# Reviewing a minibinder against flavodoxin

The target is flavodoxin from an unclassified Vibrio: MENVAVFYASDSGSTEKVAALIAQQFSTESHDIADADIEELEEYDLIVLGTPTINDGEIQSDWGYVLQELEDLSLSNTKVAVFGLGDQIDFPDTFVDGMADLANACKDAGATIIGRWPSSGYQYSESRAEDQGEFIGLAIDVDRQADLTQERVIKWTEQLKGALAA

The starting minibinder: QRPPTAEEYKKIFFHVYFNGDDGNGYFENDEARFEAFKEAIEEAGFEVSEETEAYFELFWSQLR

Folding the sequences together gives this model.
Amino acid sequence: MENVAVFYASDSGSTEKVAALIAQQFSTESHDIADADIEELEEYDLIVLGTPTINDGEIQSDWGYVLQELEDLSLSNTKVAVFGLGDQIDFPDTFVDGMADLANACKDAGATIIGRWPSSGYQYSESRAEDQGEFIGLAIDVDRQADLTQERVIKWTEQLKGALAA
Amino acid sequence: QRPPTAEEYKKIFFHVYFNGDDGNGYFENDEARFEAFKEAIEEAGFEVSEETEAYFELFWSQLR
Repeated sequence: MENVAVFYASDSGSTEKVAALIAQQFSTESHDIADADIEELEEYDLIVLGTPTINDGEIQSDWGYVLQELEDLSLSNTKVAVFGLGDQIDFPDTFVDGMADLANACKDAGATIIGRWPSSGYQYSESRAEDQGEFIGLAIDVDRQADLTQERVIKWTEQLKGALAA
Repeated sequence: QRPPTAEEYKKIFFHVYFNGDDGNGYFENDEARFEAFKEAIEEAGFEVSEETEAYFELFWSQLR
């Protein structure tokens, strides 16, 4: 049985709620990264990491505090999937940029990134998380598309389960 | 002034769920959550109707 954990950072609680929905799909718990020992991330077959994007494209501060330690982990036997929250209308040029920083840090630690997600269906202008029509992870907008969130989580987590079984 | 459509109910419910209004995105209890749902319906320019509670329970059940 694959060992899965969900880690998040959240300022207003929205990312925590999305993390809880994802954790429910894996029958596991979500963990606030502020309360975790970063080395715990090495203990899992799949880690799902979530962050809002703050300010003008910055990663959330709790993640920012540990980003160097994350890069220095040993994740060569670990799959990582990321999700990011953003507001595609109010911050159209930096939409979900923060999850790109998470994915890049995990790649530097040797992880295999899974869970790319189509960029169709969004109304942003630019994102550091997007390349050639796909986000590096699941993009979530609870400000503009809150009603699509649950179905996106369900579809995305089913894709992750398929990737784990392959 | 009319009640929301099913799609409008869904948009309002999930917006309230993920964004909340108790200071950290959580509600004290289900009654407070339902009251916030009704308030959001009125703020969006819709009428609260006999269907409102049924839609609340429909969507809330999907999250548990």

All structures and binding effects described here are predicted by computation, and none has been measured.

## K10V, K11E and F18Y

In terms of binding the target, K10V, K11E and F18Y are predicted to make the binder far inferior to the starting design. In the binder's first helix, Lys10 and Lys11 form salt bridges with target Glu151 and Asp147, respectively, while Phe18 lies against target Lys17, Val18, Leu21, Val142 and Thr149. The mutant cannot be placed reliably, but removing both positive charges and bringing a hydroxyl to a largely nonpolar patch are plausible costs.

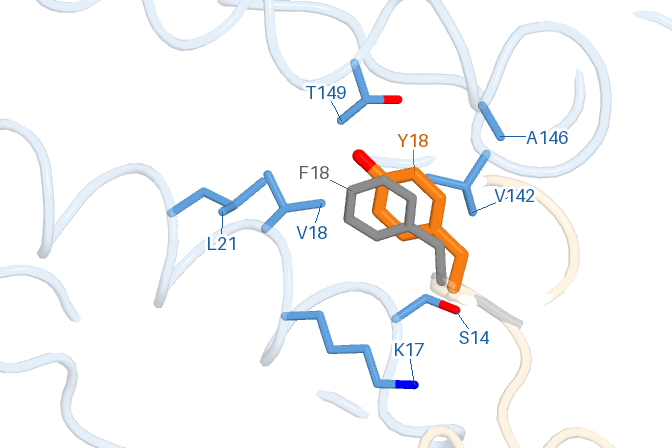
F18Y with the binders superimposed, the old side chain gray, the new one orange, and target residues including Val18, Leu21 and Val142 blue. These views use one predicted model apiece and draw its polar contacts as dashes; the description keeps to bonds found in a majority of the models.

## Y17F and Y26F

In the model, Y17F and Y26F render the binder stickier toward the target, and this mutant becomes the running best. Binder residue 17 stops packing against target Lys17 but keeps its backbone hydrogen bond there, and binder Gly20 gains one too. In the binder's loop, residue 26 trades its hydrogen bond and packing with target Glu16 for contact with target Ala20 and Leu21. Those nonpolar partners probably suit a ring without a hydroxyl, though neither edit is tested alone.

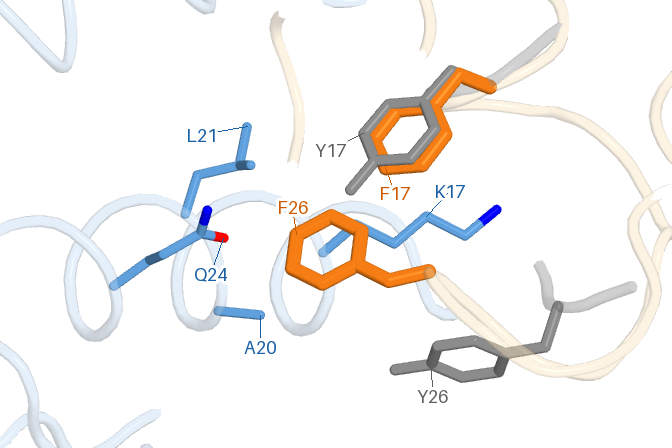
Y26F and Y17F with the binders superimposed, near target Lys17, Ala20, Leu21 and Gln24.

## F14L and F17Y

As computed, F14L with F17Y appears to compromise binding severely. Binder Phe14 rests against target Ala146 and Asp147, a surface that leucine may cover less well than a flat ring. F17Y restores a hydroxyl just removed. With no dependable model of the bound mutant, the cause remains uncertain.

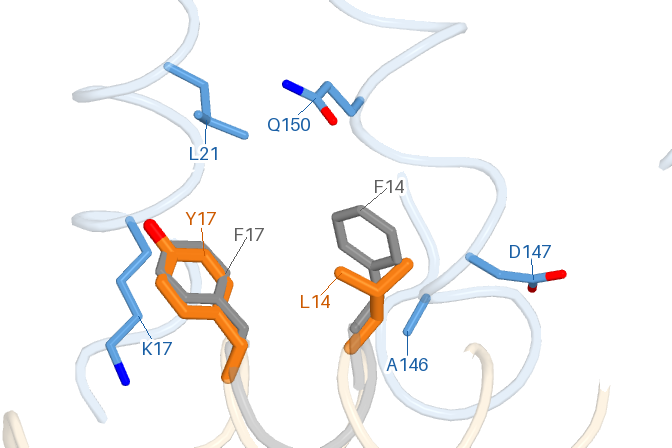
F14L and F17Y near target Lys17, Leu21, Ala146 and Asp147.

## F18Y and F26L

Predicted affinity after F18Y and F26L stands far below that of the running best. Binder Tyr18 keeps the backbone hydrogen bond to target Ser14 but loses target Leu21, and binder Leu26 makes no lasting contact. Binder Leu63 also leaves Leu21, and binder Gly20 loses its bond to target Lys17. The damage seems to center on nonpolar packing around Leu21.

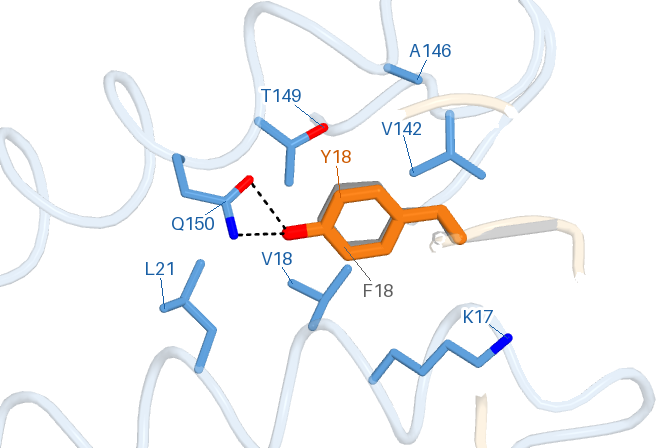
F18Y among target Lys17, Val18, Leu21, Val142 and Thr149.

## K10R, F17W and Q62L

The predicted outcome of K10R, F17W and Q62L is a large loss of binding. Binder Arg10 still touches target Asp147 but lacks the salt bridge to target Glu151, suggesting that geometry matters as well as charge. Binder Trp17 adds packing against target Lys17, and Leu62, in the binder's third helix, retains the backbone hydrogen bond to target Gln150. The missing bridge may explain only part of the drop.

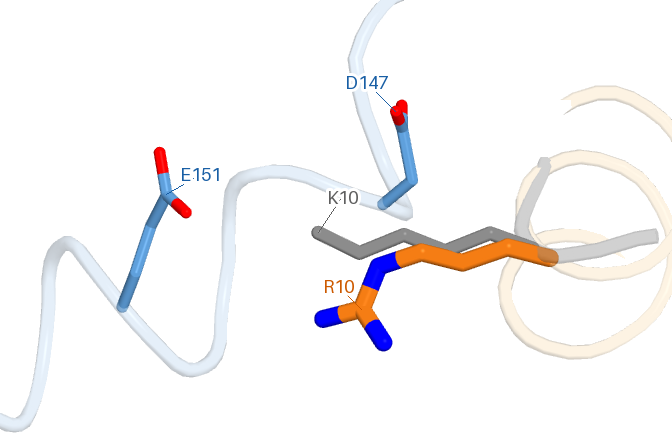
K10R beside target Asp147 and Glu151.

## H15R, F17W and F18L

For binding the target, H15R, F17W and F18L are expected to leave the binder far inferior to the running best. Binder His15 lies against target Asp143, where arginine might seem a natural fit, but the mutant has no trustworthy bound position. Leucine at binder position 18 stays hydrophobic yet may be too small to replace the ring, and the bulkier Trp17 could also contribute.

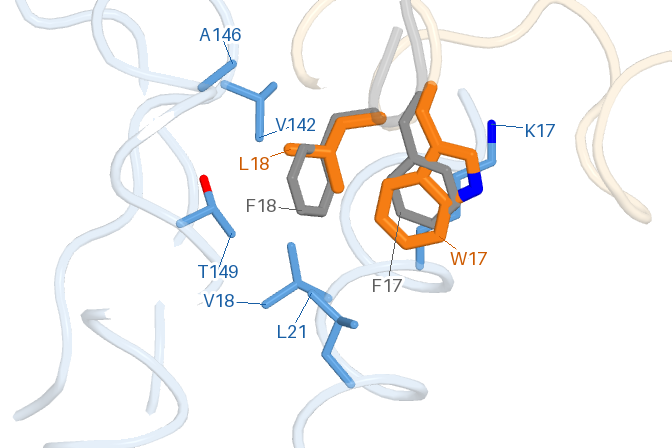
F18L and F17W near target Lys17, Val18, Leu21 and Val142.

## F17Y, F18M and F26L

As modelled, F17Y, F18M and F26L render the binder much less sticky toward the target. Binder Phe18 and Phe26 both touch target Leu21, and this mutant replaces both rings with nonaromatic side chains. Its placement is uncertain, so poorer packing on that patch is only an inference.

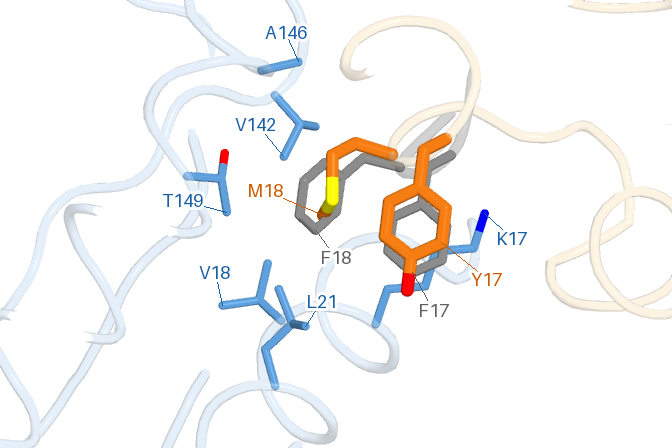
F18M and F17Y near target Lys17, Val18, Leu21 and Val142.

## H15Y, F27L and R33L

By the prediction, H15Y, F27L and R33L appear to boost binding, and all are carried forward. Leu27, in the binder's loop, reaches target Leu21, whereas Phe27 has no stable contact. Binder Phe17 now meets Leu21 too, and binder Asn24 packs and hydrogen-bonds with target Glu16. Binder Tyr15 only grazes target Val142, Asp143 and Ala146, and position 33 in the binder's second helix stays off the interface. A better-seated loop is a plausible explanation, though no single edit can take the credit.

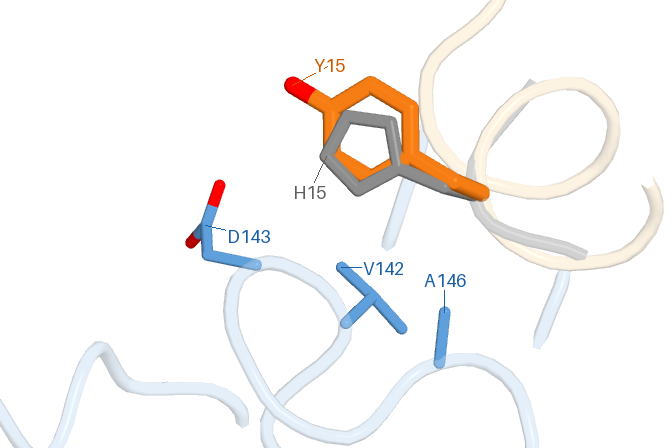
H15Y beside target Val142, Asp143 and Ala146.

## E7A, G20W and N24E

Computed affinity after E7A, G20W and N24E stands above that of the running best, which this mutant replaces. The contacts do not explain the gain. Binder position 7 has no persistent contact before or after, binder Trp20 keeps glycine's backbone hydrogen bond to target Lys17, and binder Glu24 gives up asparagine's contacts with target Glu16.

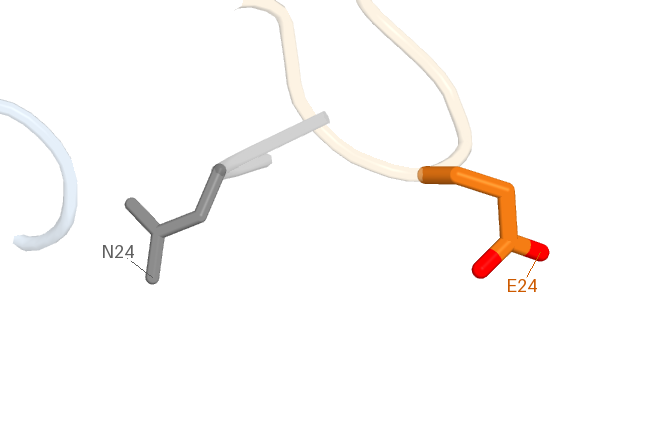
N24E with the binders superimposed and no target residue near enough to draw.

## V16F and Q62N

The modelled outcome of V16F and Q62N is a large loss of binding. Binder Val16 only brushes target Lys17, and Phe16 makes no lasting contact, while binder Asn62 preserves the backbone bond to target Gln150. Elsewhere, binder Phe17 and Leu27 both come away from target Leu21. One reading is that added bulk at position 16 shifts how helix and loop sit together.

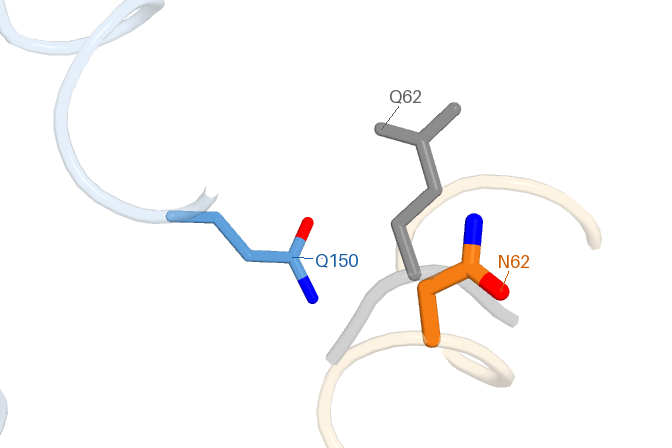
Q62N beside target Gln150.

## Y15N, F17K and L27F

In terms of predicted binding, Y15N, F17K and L27F make the binder far inferior to the running best. The new lysine at binder position 17 loses the backbone bond to target Lys17, whose like charge may repel it. Binder positions 17, 18 and 27 all lose their packing against target Leu21, while binder Asn15 remains peripheral. New contacts, including binder Phe14 with target Gln150 and binder Phe26 with target Glu16, apparently fail to compensate.

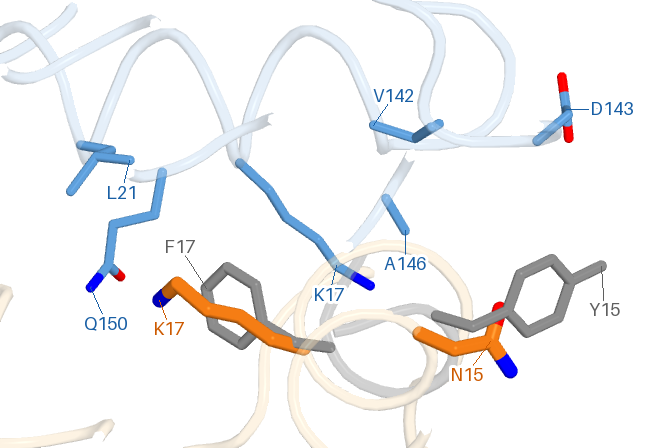
F17K and Y15N near target Lys17, Leu21, Asp143 and Ala146.

## F14I, V16N and F18L

In the prediction, F14I, V16N and F18L render the binder far less sticky toward the target. The rings of binder Phe14 and Phe18, a helical turn apart, together cover target residues including Ala146, Val142 and Leu21. No reliable complex emerges for the mutant. Smaller side chains may leave gaps there, and asparagine may destabilize the helix.

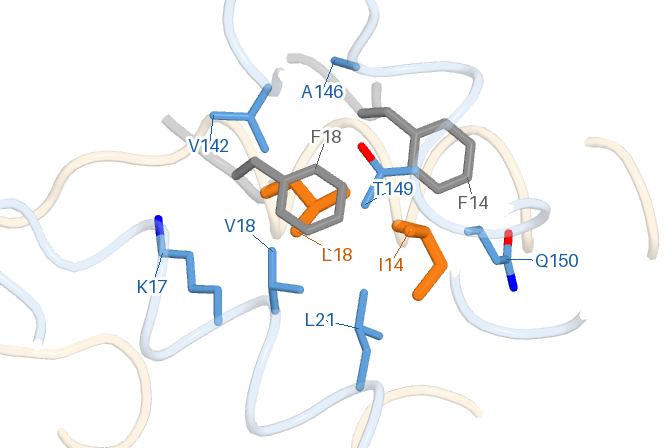
F18L and F14I near target Val18, Leu21, Val142 and Ala146.

## V16I, F18P and R64V

As computed, V16I, F18P and R64V appear to compromise binding severely. Binder Val16 and Arg64 only skim target Lys17 and Gln24, respectively, so suspicion falls on F18P. Proline removes the aromatic ring and lacks the backbone amide hydrogen a helix relies on. The mutant's bound position is too uncertain to confirm this.

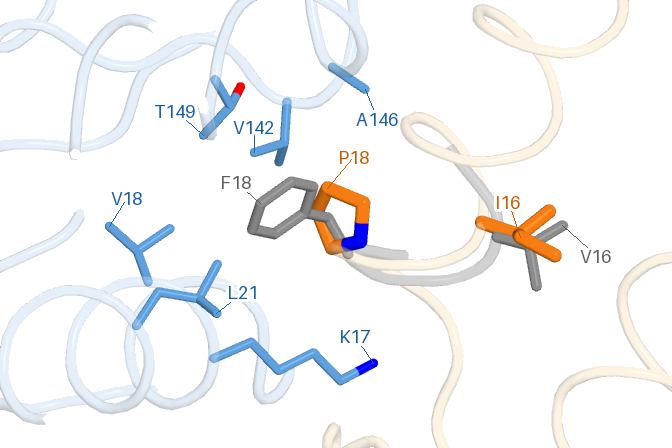
F18P and V16I with the binders superimposed, near target Lys17, Val18, Leu21 and Val142.

## F18M and L27I

Expected affinity after F18M and L27I stands far below that of the running best. Binder Phe18 and Leu27 both press against target Leu21. Although both replacements are hydrophobic, the mutant finds no convincing placement. Flexible methionine and beta-branched isoleucine have different shapes from the originals, which suggests that nonpolar character alone is insufficient here.

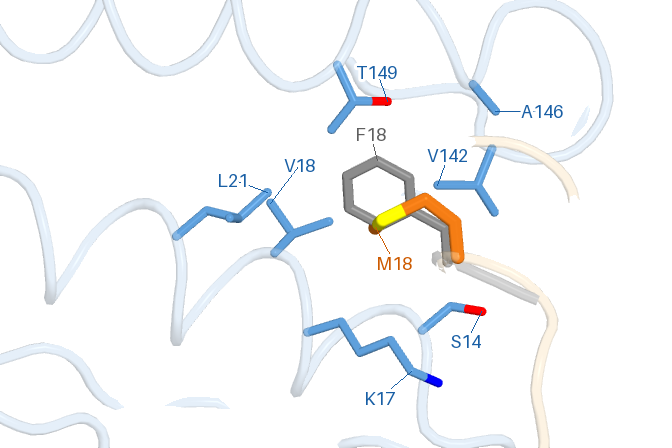
F18M among target Ser14, Val18, Leu21, Val142 and Thr149.

## K10N and Y15M

The predicted outcome of K10N and Y15M is a loss of binding. Short, neutral Asn10 in the binder forfeits the salt bridge to target Glu151 and scarcely reaches target Asp147, against which binder Lys11 also stops packing. Binder position 15 is marginal before and after, so a weaker hold on the acidic patch is the likelier cause.

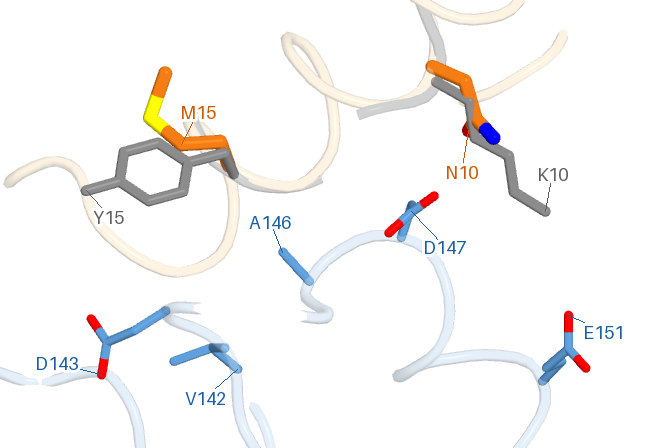
K10N and Y15M near target Asp143, Ala146, Asp147 and Glu151.

## K11G, F14Y and F17W

For binding the target, K11G, F14Y and F17W are predicted to make the binder far inferior to the running best. Binder Gly11 loses the salt bridge to target Asp147 and may loosen the helix. Binder Tyr14 and Trp17 add packing against target Gln150 and Lys17, respectively, but binder Leu27 leaves target Leu21 and binder Leu63 leaves Gln150. The larger side chains may be displacing useful neighbors.

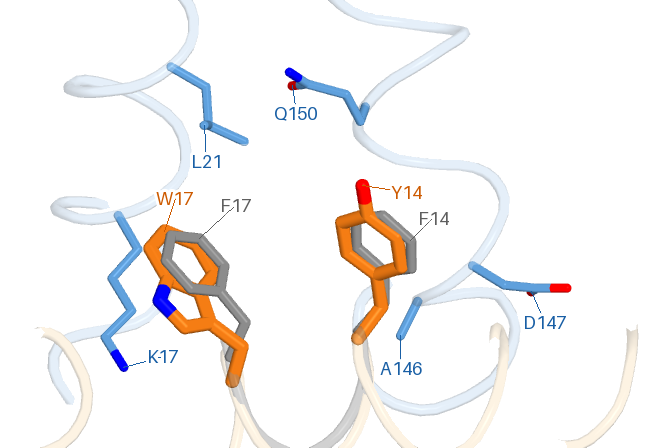
F14Y and F17W near target Lys17, Leu21, Asp147 and Gln150.

## The design with E7A, H15Y, Y17F, G20W, N24E, Y26F, F27L and R33L

The overall best design carries these edits, has a confidently modelled interface, and is predicted to bind far better than the start.

Its sequence: QRPPTAAEYKKIFFYVFFNWDDGEGFLENDEALFEAFKEAIEEAGFEVSEETEAYFELFWSQLR

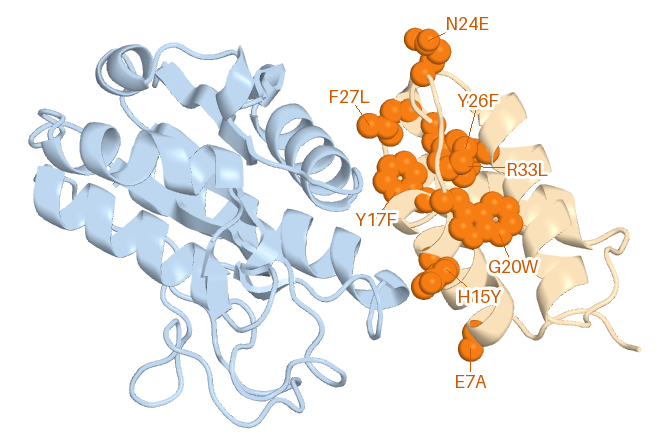
The whole final complex, with the target pale blue, the binder pale orange and side chains that differ from the start as orange spheres.

The predictions favor a first helix that joins an acidic patch to a nonpolar one. Binder Lys10 and Lys11 pair with target Glu151 and Asp147, binder Phe14 covers target Ala146 and Asp147, and binder Phe18 sits among target Val18, Leu21, Val142 and Thr149. Nonpolar side chains at binder Phe17, Leu27 and Leu63 complete the packing around Leu21.

Hydrogen bonds involving backbone surround this core, linking binder Phe17 and Trp20 to target Lys17, and binder Phe18, Asn19, Gln62 and Leu63 to target Ser14, Val142, Gln150 and Gln24, respectively. Such bonds can survive an edit even as predicted binding falls.

The predictions disfavor every mutant that replaces binder Lys10, Lys11, Phe14 or Phe18, even conservatively, or that changes Val16 or Gln62, or swaps Phe17 for tyrosine, tryptophan or lysine. Because edits always come in groups, these are patterns rather than isolated effects. Overall, the predictions favor keeping the lysine pair and the first helix's interface phenylalanines, and avoiding edits that pull nonpolar side chains away from target Leu21.